# Reading a nanobody interface on a MIP18 family-like domain

The target is a bacterial MIP18 family-like domain-containing protein, and the binder is a nanobody. The site poses a mixed chemical problem. Target residues Val56, Pro57, Trp121, Pro123, Met126, Leu134 and Ile135 offer a largely greasy surface, which rewards well-matched nonpolar side chains. Beside them lie the charged Glu55 and a stretch of backbone from Lys133 to Leu136, whose polar groups need hydrogen-bonding partners. A good binder must satisfy both.

All the structures and binding outcomes below are computational estimates, not measurements.

Target sequence: MARKPFLRSEKLTFEDSEAPESENPEQELPGPEDRELTPLEEDIRLVLKSVYDPEVPVDIYDLGLVYNFSVNCEGKVDVKMTLTSPACPVAGTLPIEVESKIKDIDGITQCNVDLVWDPPWDPSMMTEAARLKLIL

Starting nanobody: QVKLEESGGGLVQAGRSLRLSCAASEHSSDIIVSGWFRQAPGKERESVAVIVSSIGFTSYADSVKGRFTISRDNAKKTLYLQMNSLKPEDTAVYYCAARDKWNRLERSWGQGTQVTVSS

A model of the two together, with the target as the first chain:
Amino acid sequence: MARKPFLRSEKLTFEDSEAPESENPEQELPGPEDRELTPLEEDIRLVLKSVYDPEVPVDIYDLGLVYNFSVNCEGKVDVKMTLTSPACPVAGTLPIEVESKIKDIDGITQCNVDLVWDPPWDPSMMTEAARLKLIL
Amino acid sequence: QVKLEESGGGLVQAGRSLRLSCAASEHSSDIIVSGWFRQAPGKERESVAVIVSSIGFTSYADSVKGRFTISRDNAKKTLYLQMNSLKPEDTAVYYCAARDKWNRLERSWGQGTQVTVSS
């Protein structure tokens, strides 16, 4: 359930969990910027880059809102993501958009989006590409 | 389309301060990114400072860090650039820019205000 080193400017350290491993070990993977992605995972990343935050003109992937994702051998995707604020008015709609778009990928059978608040998001989590989109 | 108008430029001695203002008059509530750019003679326009108030993000060009401060007064719909410890190298036309939630890829620009810093 709980994950994992994330790409953050604060560099959070997570303690190991002794919970039984699920049958999907990809849930313990390094964040998508810290690992080599399979072709299917690249398709998932491209879809995430097509989803935009309504209040910041950057996609949710480059904004750093996607903490991790995995896909198992059956085509089930699990996405762990957050929002720029817990009070964000799109809390009920943005995860649904993500699920819908990911389910449209050939080879995907299911998508579950887990909206999390720990660690809380901050601007240091943006990719360099996101910072450049805001500056330039 | 957001309409932007800069003011506060002028001639100032090196080491002194100046504050630029940028008033937004139309669609100002839709602004999501605001910034200041400058263009010195014979040079390309460059980003000076950017603010995204909704997420607490600011960024500055290395050449102005520690001297310039961007801020926005949401009640007055006004963007500011406080320029301290001015140098002759800061001489340029300064432009206010904004992106709104309807045209998040294209900036709206002001007409520019001249800042000239003398030795």
């Amino acid at each position: 359930m709980a994950r994992k080193p994330f790409l953050r400017s604060e560099k959070l350290t997570f303690e190991d969990s002794e919970a039984p491993e699920s049958e999907n070990p990809e849930q313990e993977l390094p964040g998508p910027e810290d690992r080599e992605l399979t072709p299917l995972e690249e398709d998932i990343r491209l879809v995430l880059k097509s989803v935009y935050d309504p209040e910041v003109p950057v996609d949710i992937y480059d904004l750093g809102l996607v903490y991790n994702f995995s896909v198992n051998c059956e085509g089930k995707v699990d996405v762990k993501m957050t929002l720029t604020s817990p009070a964000c008015p799109v809390a009920g709609t943005l995860p649904i958009e993500v699920e819908s778009k990911i389910k449209d990928i050939d080879g995907i059978t299911q998508c579950n989006v887990d909206l999390v608040w720990d660690p809380p998001w901050d601007p240091s989590m943006m990719t360099e590409a996101a910072r450049l989109k805001l500056i330039l | 389309q957001v309409k932007l108008e800069e003011s506060g430029g002028g001639l100032v001695q090196a080491g002194r301060s100046l504050r630029l203002s940028c008033a937004a008059s139309e669609h100002s509530s839709d602004i999501i990114v605001s910034g200041w750019f400058r263009q010195a003679p014979g040079k390309e326009r460059e980003s000076v400072a950017v603010i995204v108030s909704s997420i607490g993000f600011t960024s500055y060009a290395d050449s102005v860090k520690g001297r310039f401060t961007i801020s926005r007064d949401n009640a007055k719909k006004t963007l500011y650039l406080q320029m301290n410890s001015l140098k002759p190298e800061d001489t340029a036309v300064y432009y206010c820019a904004a992106r709104d939630k309807w045209n998040r890829l294209e900036r709206s620009w002001g007409q520019g205000t001249q800042v000239t810093v003398s030795s």

Numbering runs sequentially along each chain. In the starting model, Ile55 and Phe57 in CDR2 cover much of the greasy surface, while the side chains of framework Ser47 and CDR3 residues Arg99 and Arg107 hydrogen-bond to target backbone. This design is the first template.

## 1. Val50Thr/Arg104Thr

Swapped into the template, the Val50Thr/Arg104Thr change is predicted to impair binding to the target, so the template stays as it was. In CDR2, Val50 rests against target Ile135; Thr50 keeps that contact and adds a side-chain hydrogen bond to the Leu136 backbone. In CDR3, Arg104 loses most of its contact with Pro57. Ser47 also loses its hydrogen bond to the Ile135 backbone, which may outweigh the one gained. The two substitutions cannot be separated here.

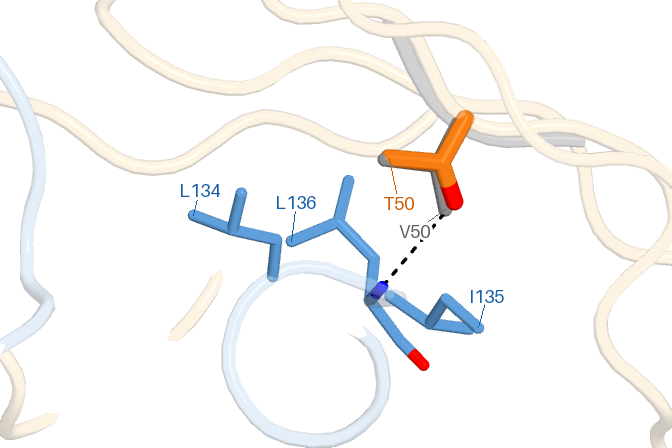
Close-up of Val50Thr, with the old side chain gray, the new one orange and target residues Leu134, Ile135 and Leu136 blue. In every panel, a dashed line is a polar contact in that particular model; the discussion ignores those that don't recur across predictions.

## 2. Arg99Pro/Arg107Leu

In summary, for Arg99Pro/Arg107Leu and predicted binding to the target, the direction is downward, and steeply. The template is retained. Both CDR3 arginines use their side chains to hydrogen-bond to target backbone: Arg99 at Lys133 and Leu134, Arg107 at Leu136. The candidate has no reliable modelled placement, so its new contacts cannot be read. A likely reason is that neither proline nor leucine has a side chain able to replace those hydrogen bonds.

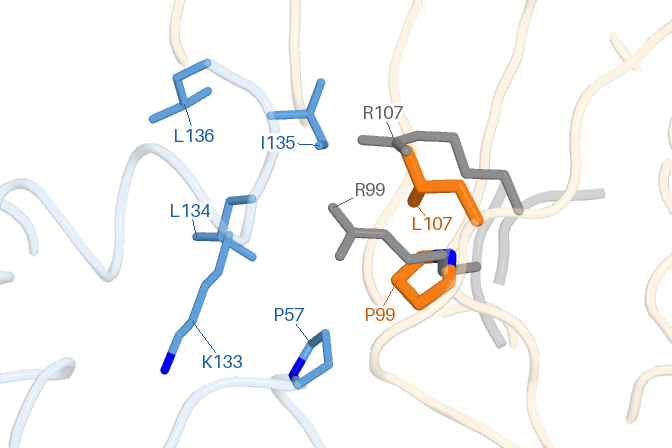
Close-up of Arg99Pro and Arg107Leu, with target residues Pro57, Lys133, Leu134, Ile135 and Leu136.

## 3. Phe57Trp

When Phe57Trp is introduced, the complex with the target is predicted to be tighter, and this candidate becomes the template. Phe57, in CDR2, touches target Pro123, Met126 and Leu134. Trp57 keeps all three and extends to Arg131 and Ile135. The larger aromatic surface probably accounts for the gain, since this is the only substitution.

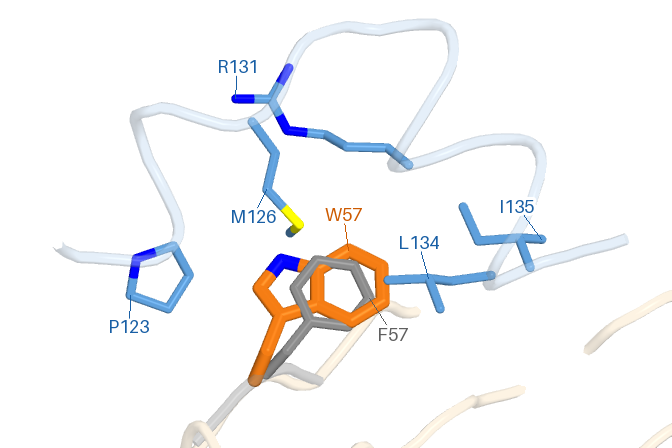
Close-up of Phe57Trp, with target residues Pro123, Met126, Arg131, Leu134 and Ile135.

## 4. Ile32Leu/Leu105His

The modelling says Ile32Leu/Leu105His strengthens the interface with the target, and the pair is carried forward. In CDR1, Ile32 touches only Pro57 in this template; Leu32 reaches both Glu55 and Pro57. In CDR3, Leu105 has no lasting contact, whereas His105 settles against Tyr52, perhaps because two aromatic rings suit each other. Nearby, the Arg104 side chain gains a hydrogen bond to the Pro54 backbone. Which substitution matters more is unresolved.

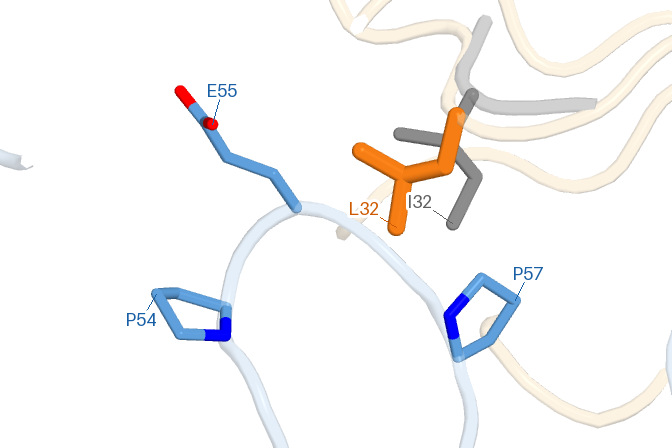
Close-up of Ile32Leu, with target residues Pro54, Glu55 and Pro57.

## 5. Ser59Arg

Swapped into the template, the Ser59Arg change is predicted to impair binding to the target, and it is not kept. Ser59, in CDR2, sits against target Ile135. Arg59 preserves that contact and forms a salt bridge with Glu128. However, Ser47 loses its hydrogen bond to the Ile135 backbone and Arg104 its packing against Pro54. The inference is that one new charge pair does not repay these losses.

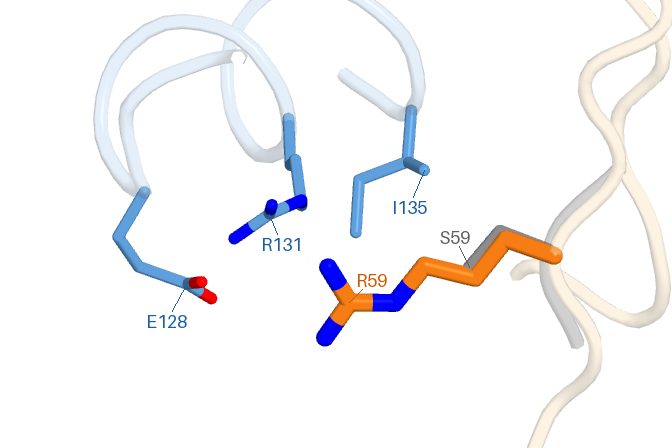
Close-up of Ser59Arg, with target residues Glu128, Arg131 and Ile135.

## 6. Val33Phe/Ile55Phe/Arg99Met/Arg104Lys

For Val33Phe/Ile55Phe/Arg99Met/Arg104Lys, the predicted direction of binding to the target is sharply downward, leaving the template in place. Phe55 retains Ile55's contacts with Val56, Thr84, Trp121 and Pro123. Phe33 trades Pro57 for Leu134, and Lys104 keeps a hydrogen bond to the Pro54 backbone but loses the one to Asp53. Met99 touches Pro57 but cannot supply Arg99's backbone hydrogen bonds, a plausible contributor to the loss. His105 also leaves Tyr52. No single substitution can be blamed.

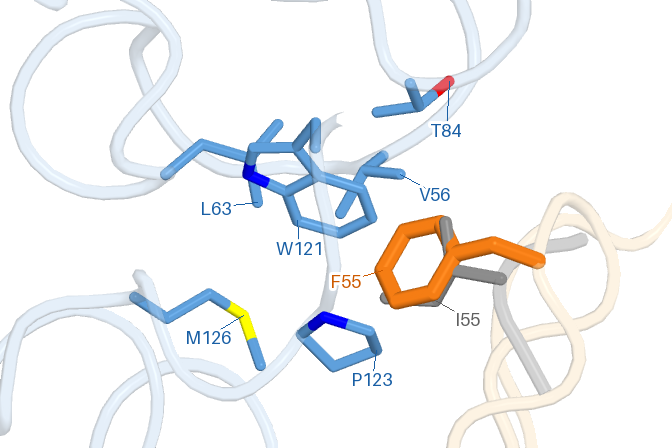
Close-up of Ile55Phe, with target residues Val56, Leu63, Thr84, Trp121, Pro123 and Met126.

## 7. Leu32Phe/Val50Lys/Ile55Pro/Ser59Thr

When Leu32Phe/Val50Lys/Ile55Pro/Ser59Thr is introduced, the complex with the target is predicted to be far weaker, and the template does not change. The originals meet Glu55 and Pro57 (Leu32), Ile135 (Val50 and Ser59), and the greasy group around Trp121 (Ile55). The modelled placement is too uncertain to give replacement contacts. Placing charged Lys50 where valine met nonpolar Ile135 may contribute, but the four effects remain entangled.

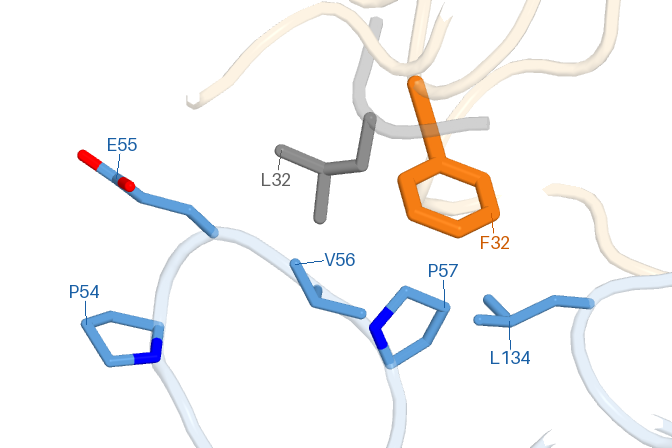
Close-up of Leu32Phe, with target residues Pro54, Glu55, Val56, Pro57 and Leu134.

## 8. Leu32Tyr/Val50Phe/Ile55Ser/Arg99Gly

The modelling says Leu32Tyr/Val50Phe/Ile55Ser/Arg99Gly greatly weakens the interface with the target, so none of the four is adopted. Ile55 had met Val56, Thr84, Trp121 and Pro123, and Arg99 had hydrogen-bonded to the Lys133 and Leu134 backbone. The new arrangement cannot be trusted in detail. Small, polar Ser55 probably covers that greasy surface less well, though its share of the loss is unknown.

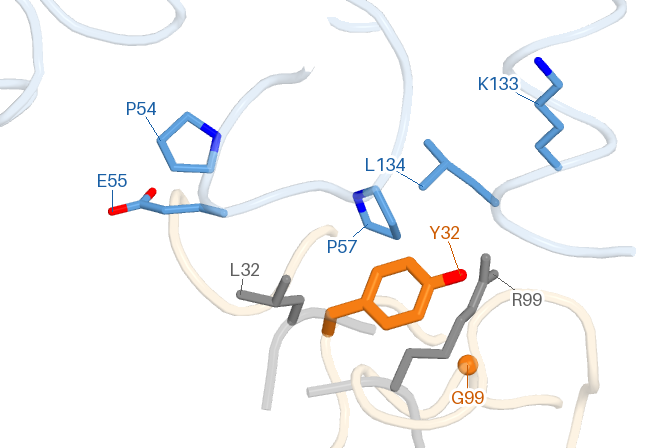
Close-up of Leu32Tyr and Arg99Gly, with target residues Pro54, Glu55, Pro57, Lys133 and Leu134.

## 9. Ser28Ala/Asp30Ser

Swapped into the template, the Ser28Ala/Asp30Ser change is not predicted to alter binding to the target noticeably. The template remains the same. Both CDR1 residues lack steady target contacts before and after substitution. Removing a hydroxyl and a negative charge therefore probably matters little, because neither faces a partner.

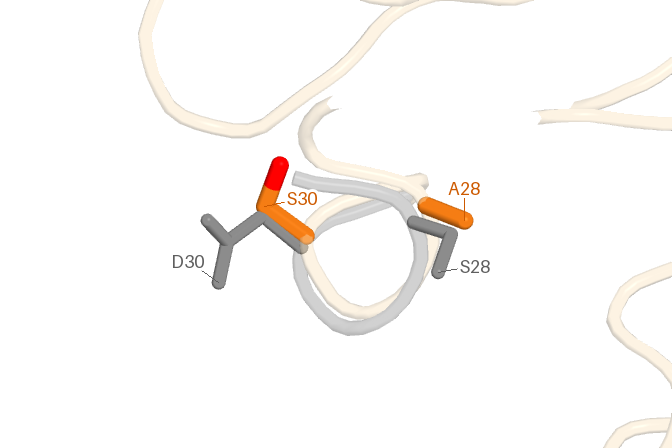
Close-up of Ser28Ala and Asp30Ser, with no target residue near enough to be drawn.

## 10. Leu32Met/Ile55Lys/Arg99Asn/Arg107Thr

Summarizing Leu32Met/Ile55Lys/Arg99Asn/Arg107Thr, predicted binding to the target moves strongly downward, and the template stands. The nanobody adopts a different pose. Lys55 forms a salt bridge with Glu55 but gives up Val56, Thr84, Trp121 and Pro123. Met32 has no steady contact, Asn99 only grazes Ile135, and Thr107 hydrogen-bonds to the Ile135 backbone instead of Leu136's. A charged residue at 55 likely suits the nonpolar surface poorly, but the combination hides its individual effect.

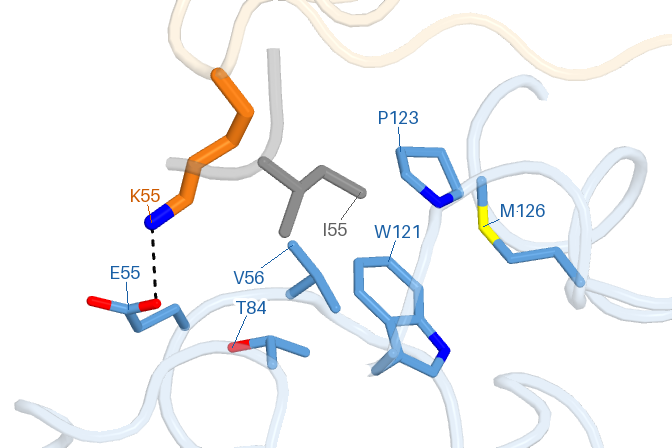
Close-up of Ile55Lys, with target residues Glu55, Val56, Thr84, Trp121, Pro123 and Met126.

## 11. Ser54Asp/Ser59Asn/Arg104Thr/His105Phe

When Ser54Asp/Ser59Asn/Arg104Thr/His105Phe is introduced, the complex with the target is predicted to be much weaker, and the template is kept. The pose shifts. Asp54 presses against Glu55, while Asn59, Thr104 and Phe105 lose the steady contacts their predecessors made with Ile135, the Asp53–Pro54 stretch and Tyr52. Ser47's hydrogen bond disappears too. Bringing two negative charges together at Glu55 may be unfavorable, though this set does not isolate it.

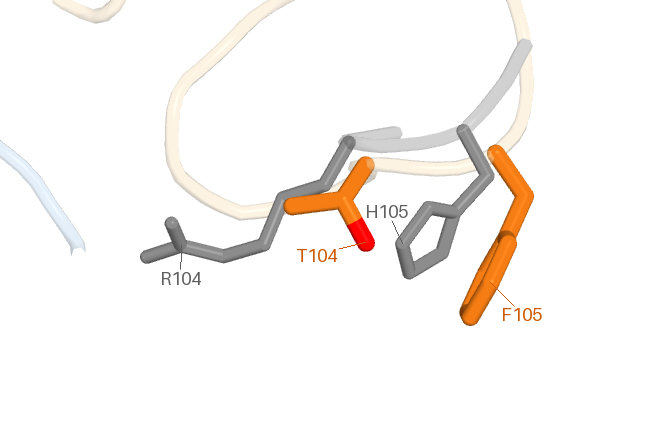
Close-up of Arg104Thr and His105Phe, with the old binder laid onto the new pose and no target residue near enough to be drawn.

## 12. Ser34Asn

The modelling says Ser34Asn leaves the interface with the target essentially intact; the template is not replaced. Position 34, in CDR1, makes no steady contact with either side chain. The larger polar group probably has little influence because it has no target partner.

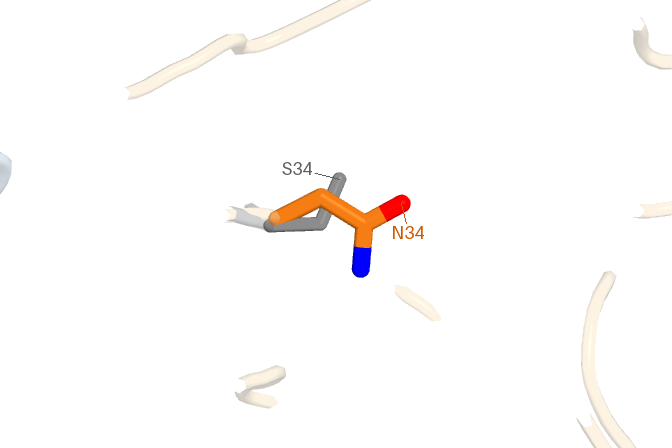
Close-up of Ser34Asn, with no target residue near enough to be drawn.

## 13. Val52Leu/Ile55Val/Ser59Lys/Arg107Glu

Swapped into the template, the Val52Leu/Ile55Val/Ser59Lys/Arg107Glu change is predicted to impair binding to the target severely, so the template persists. Val52 meets Val56 and Leu134, and Arg107 both touches Leu136 and hydrogen-bonds to its backbone. No dependable placement emerges for the replacements. Reversing the charge at 107 may disrupt that anchor, but the other three substitutions could also contribute.

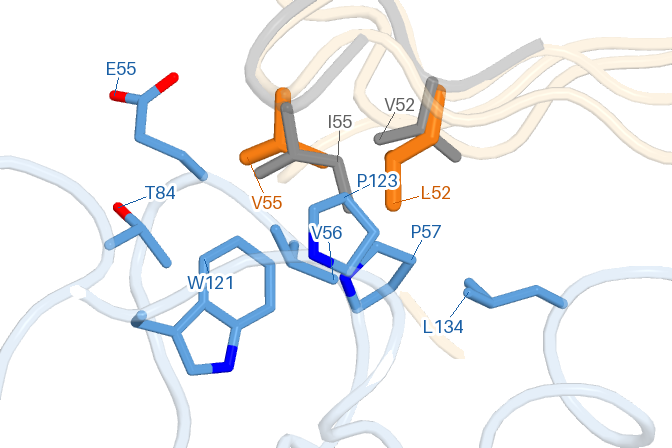
Close-up of Ile55Val and Val52Leu, with target residues Glu55, Val56, Pro57, Thr84, Trp121, Pro123 and Leu134.

## 14. Asp100Thr

For Asp100Thr and predicted binding to the target, the direction is essentially none, and the template is unchanged. Neither side chain at this CDR3 position makes a steady target contact. Losing the negative charge is probably of little consequence without a nearby partner.

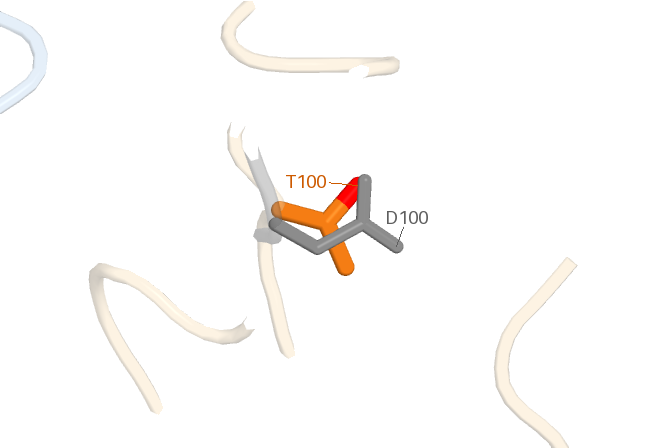
Close-up of Asp100Thr, with no target residue near enough to be drawn.

## 15. Trp57Phe

When Trp57Phe is introduced, the complex with the target is predicted to be weaker, and Trp57 stays in the template. Phe57 keeps Pro123, Met126, Arg131 and Leu134 but loses Ile135. The smaller aromatic ring system probably offers too little surface to hold every contact.

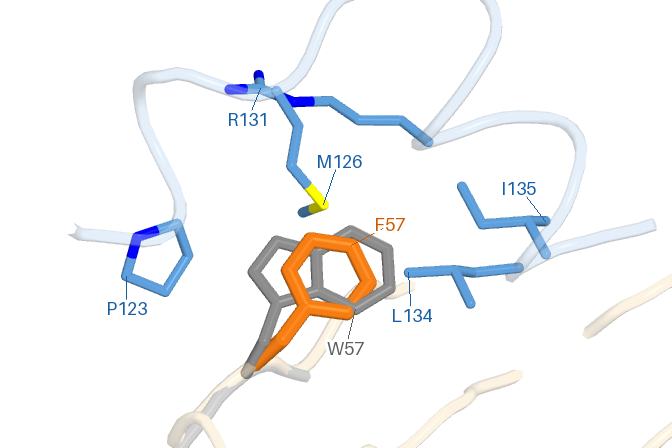
Close-up of Trp57Phe, with target residues Pro123, Met126, Arg131, Leu134 and Ile135.

## 16. Ser34Asn/Ser53Leu/Asp100Thr/Arg104Pro

The modelling says Ser34Asn/Ser53Leu/Asp100Thr/Arg104Pro strengthens the interface with the target, and all four substitutions enter the template. The contacts do not explain why. Positions 34, 53 and 100 still lack steady ones, Pro104 only brushes Pro57 after Arg104's hydrogen bonds to Asp53 and Pro54 vanish, and Arg99 keeps its bond to Lys133 but not Leu134. Ser34Asn and Asp100Thr were each neutral alone, so the gain may involve Ser53Leu, Arg104Pro or the combination.

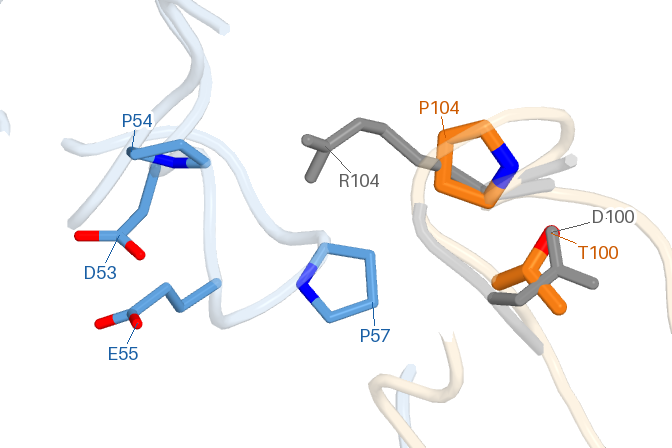
Close-up of Arg104Pro and Asp100Thr, with target residues Asp53, Pro54, Glu55 and Pro57.

## What this target wants from a binder

The design from candidate 16 is the overall best, with predicted binding far better than the start's.

Final nanobody: QVKLEESGGGLVQAGRSLRLSCAASEHSSDILVNGWFRQAPGKERESVAVIVLSIGWTSYADSVKGRFTISRDNAKKTLYLQMNSLKPEDTAVYYCAARTKWNPHERSWGQGTQVTVSS

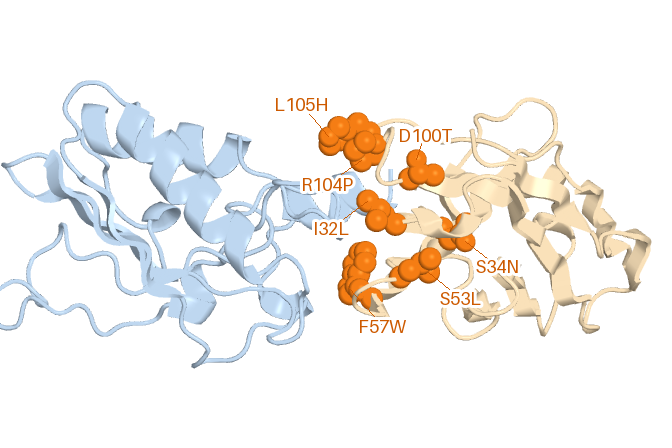
The whole final complex, with the target pale blue, the binder pale orange and the side chains that differ from the start shown as orange spheres.

The predictions favor a broad aromatic residue at binder position 57: tryptophan beats phenylalanine in both directions, the clearest lesson here. They also favor keeping Ile55 against Val56, Thr84 and Trp121. Every replacement there, whether aromatic, small, polar or charged, belongs to a much weaker candidate, though always alongside other changes. With the same caution, Val50 and Val52 suit Ile135 and Leu134, and Leu32 suits the Glu55–Pro57 edge.

Arg99 and Arg107 appear to be valuable polar anchors for the backbone from Lys133 to Leu136; all sets replacing either one fare much worse. Ser47 supplies another such hydrogen bond, but was never substituted. Ser59 is best left small: arginine alone weakens predicted binding despite its salt bridge. His105 is a reasonable partner for Tyr52, though its separate value is untested.

Arg104 is not indispensable, since proline appears there in the best design. Positions 34 and 100 tolerate change, as do 28 and 30 together. What to avoid is trading greasy coverage or backbone hydrogen bonds for an isolated new charge pair.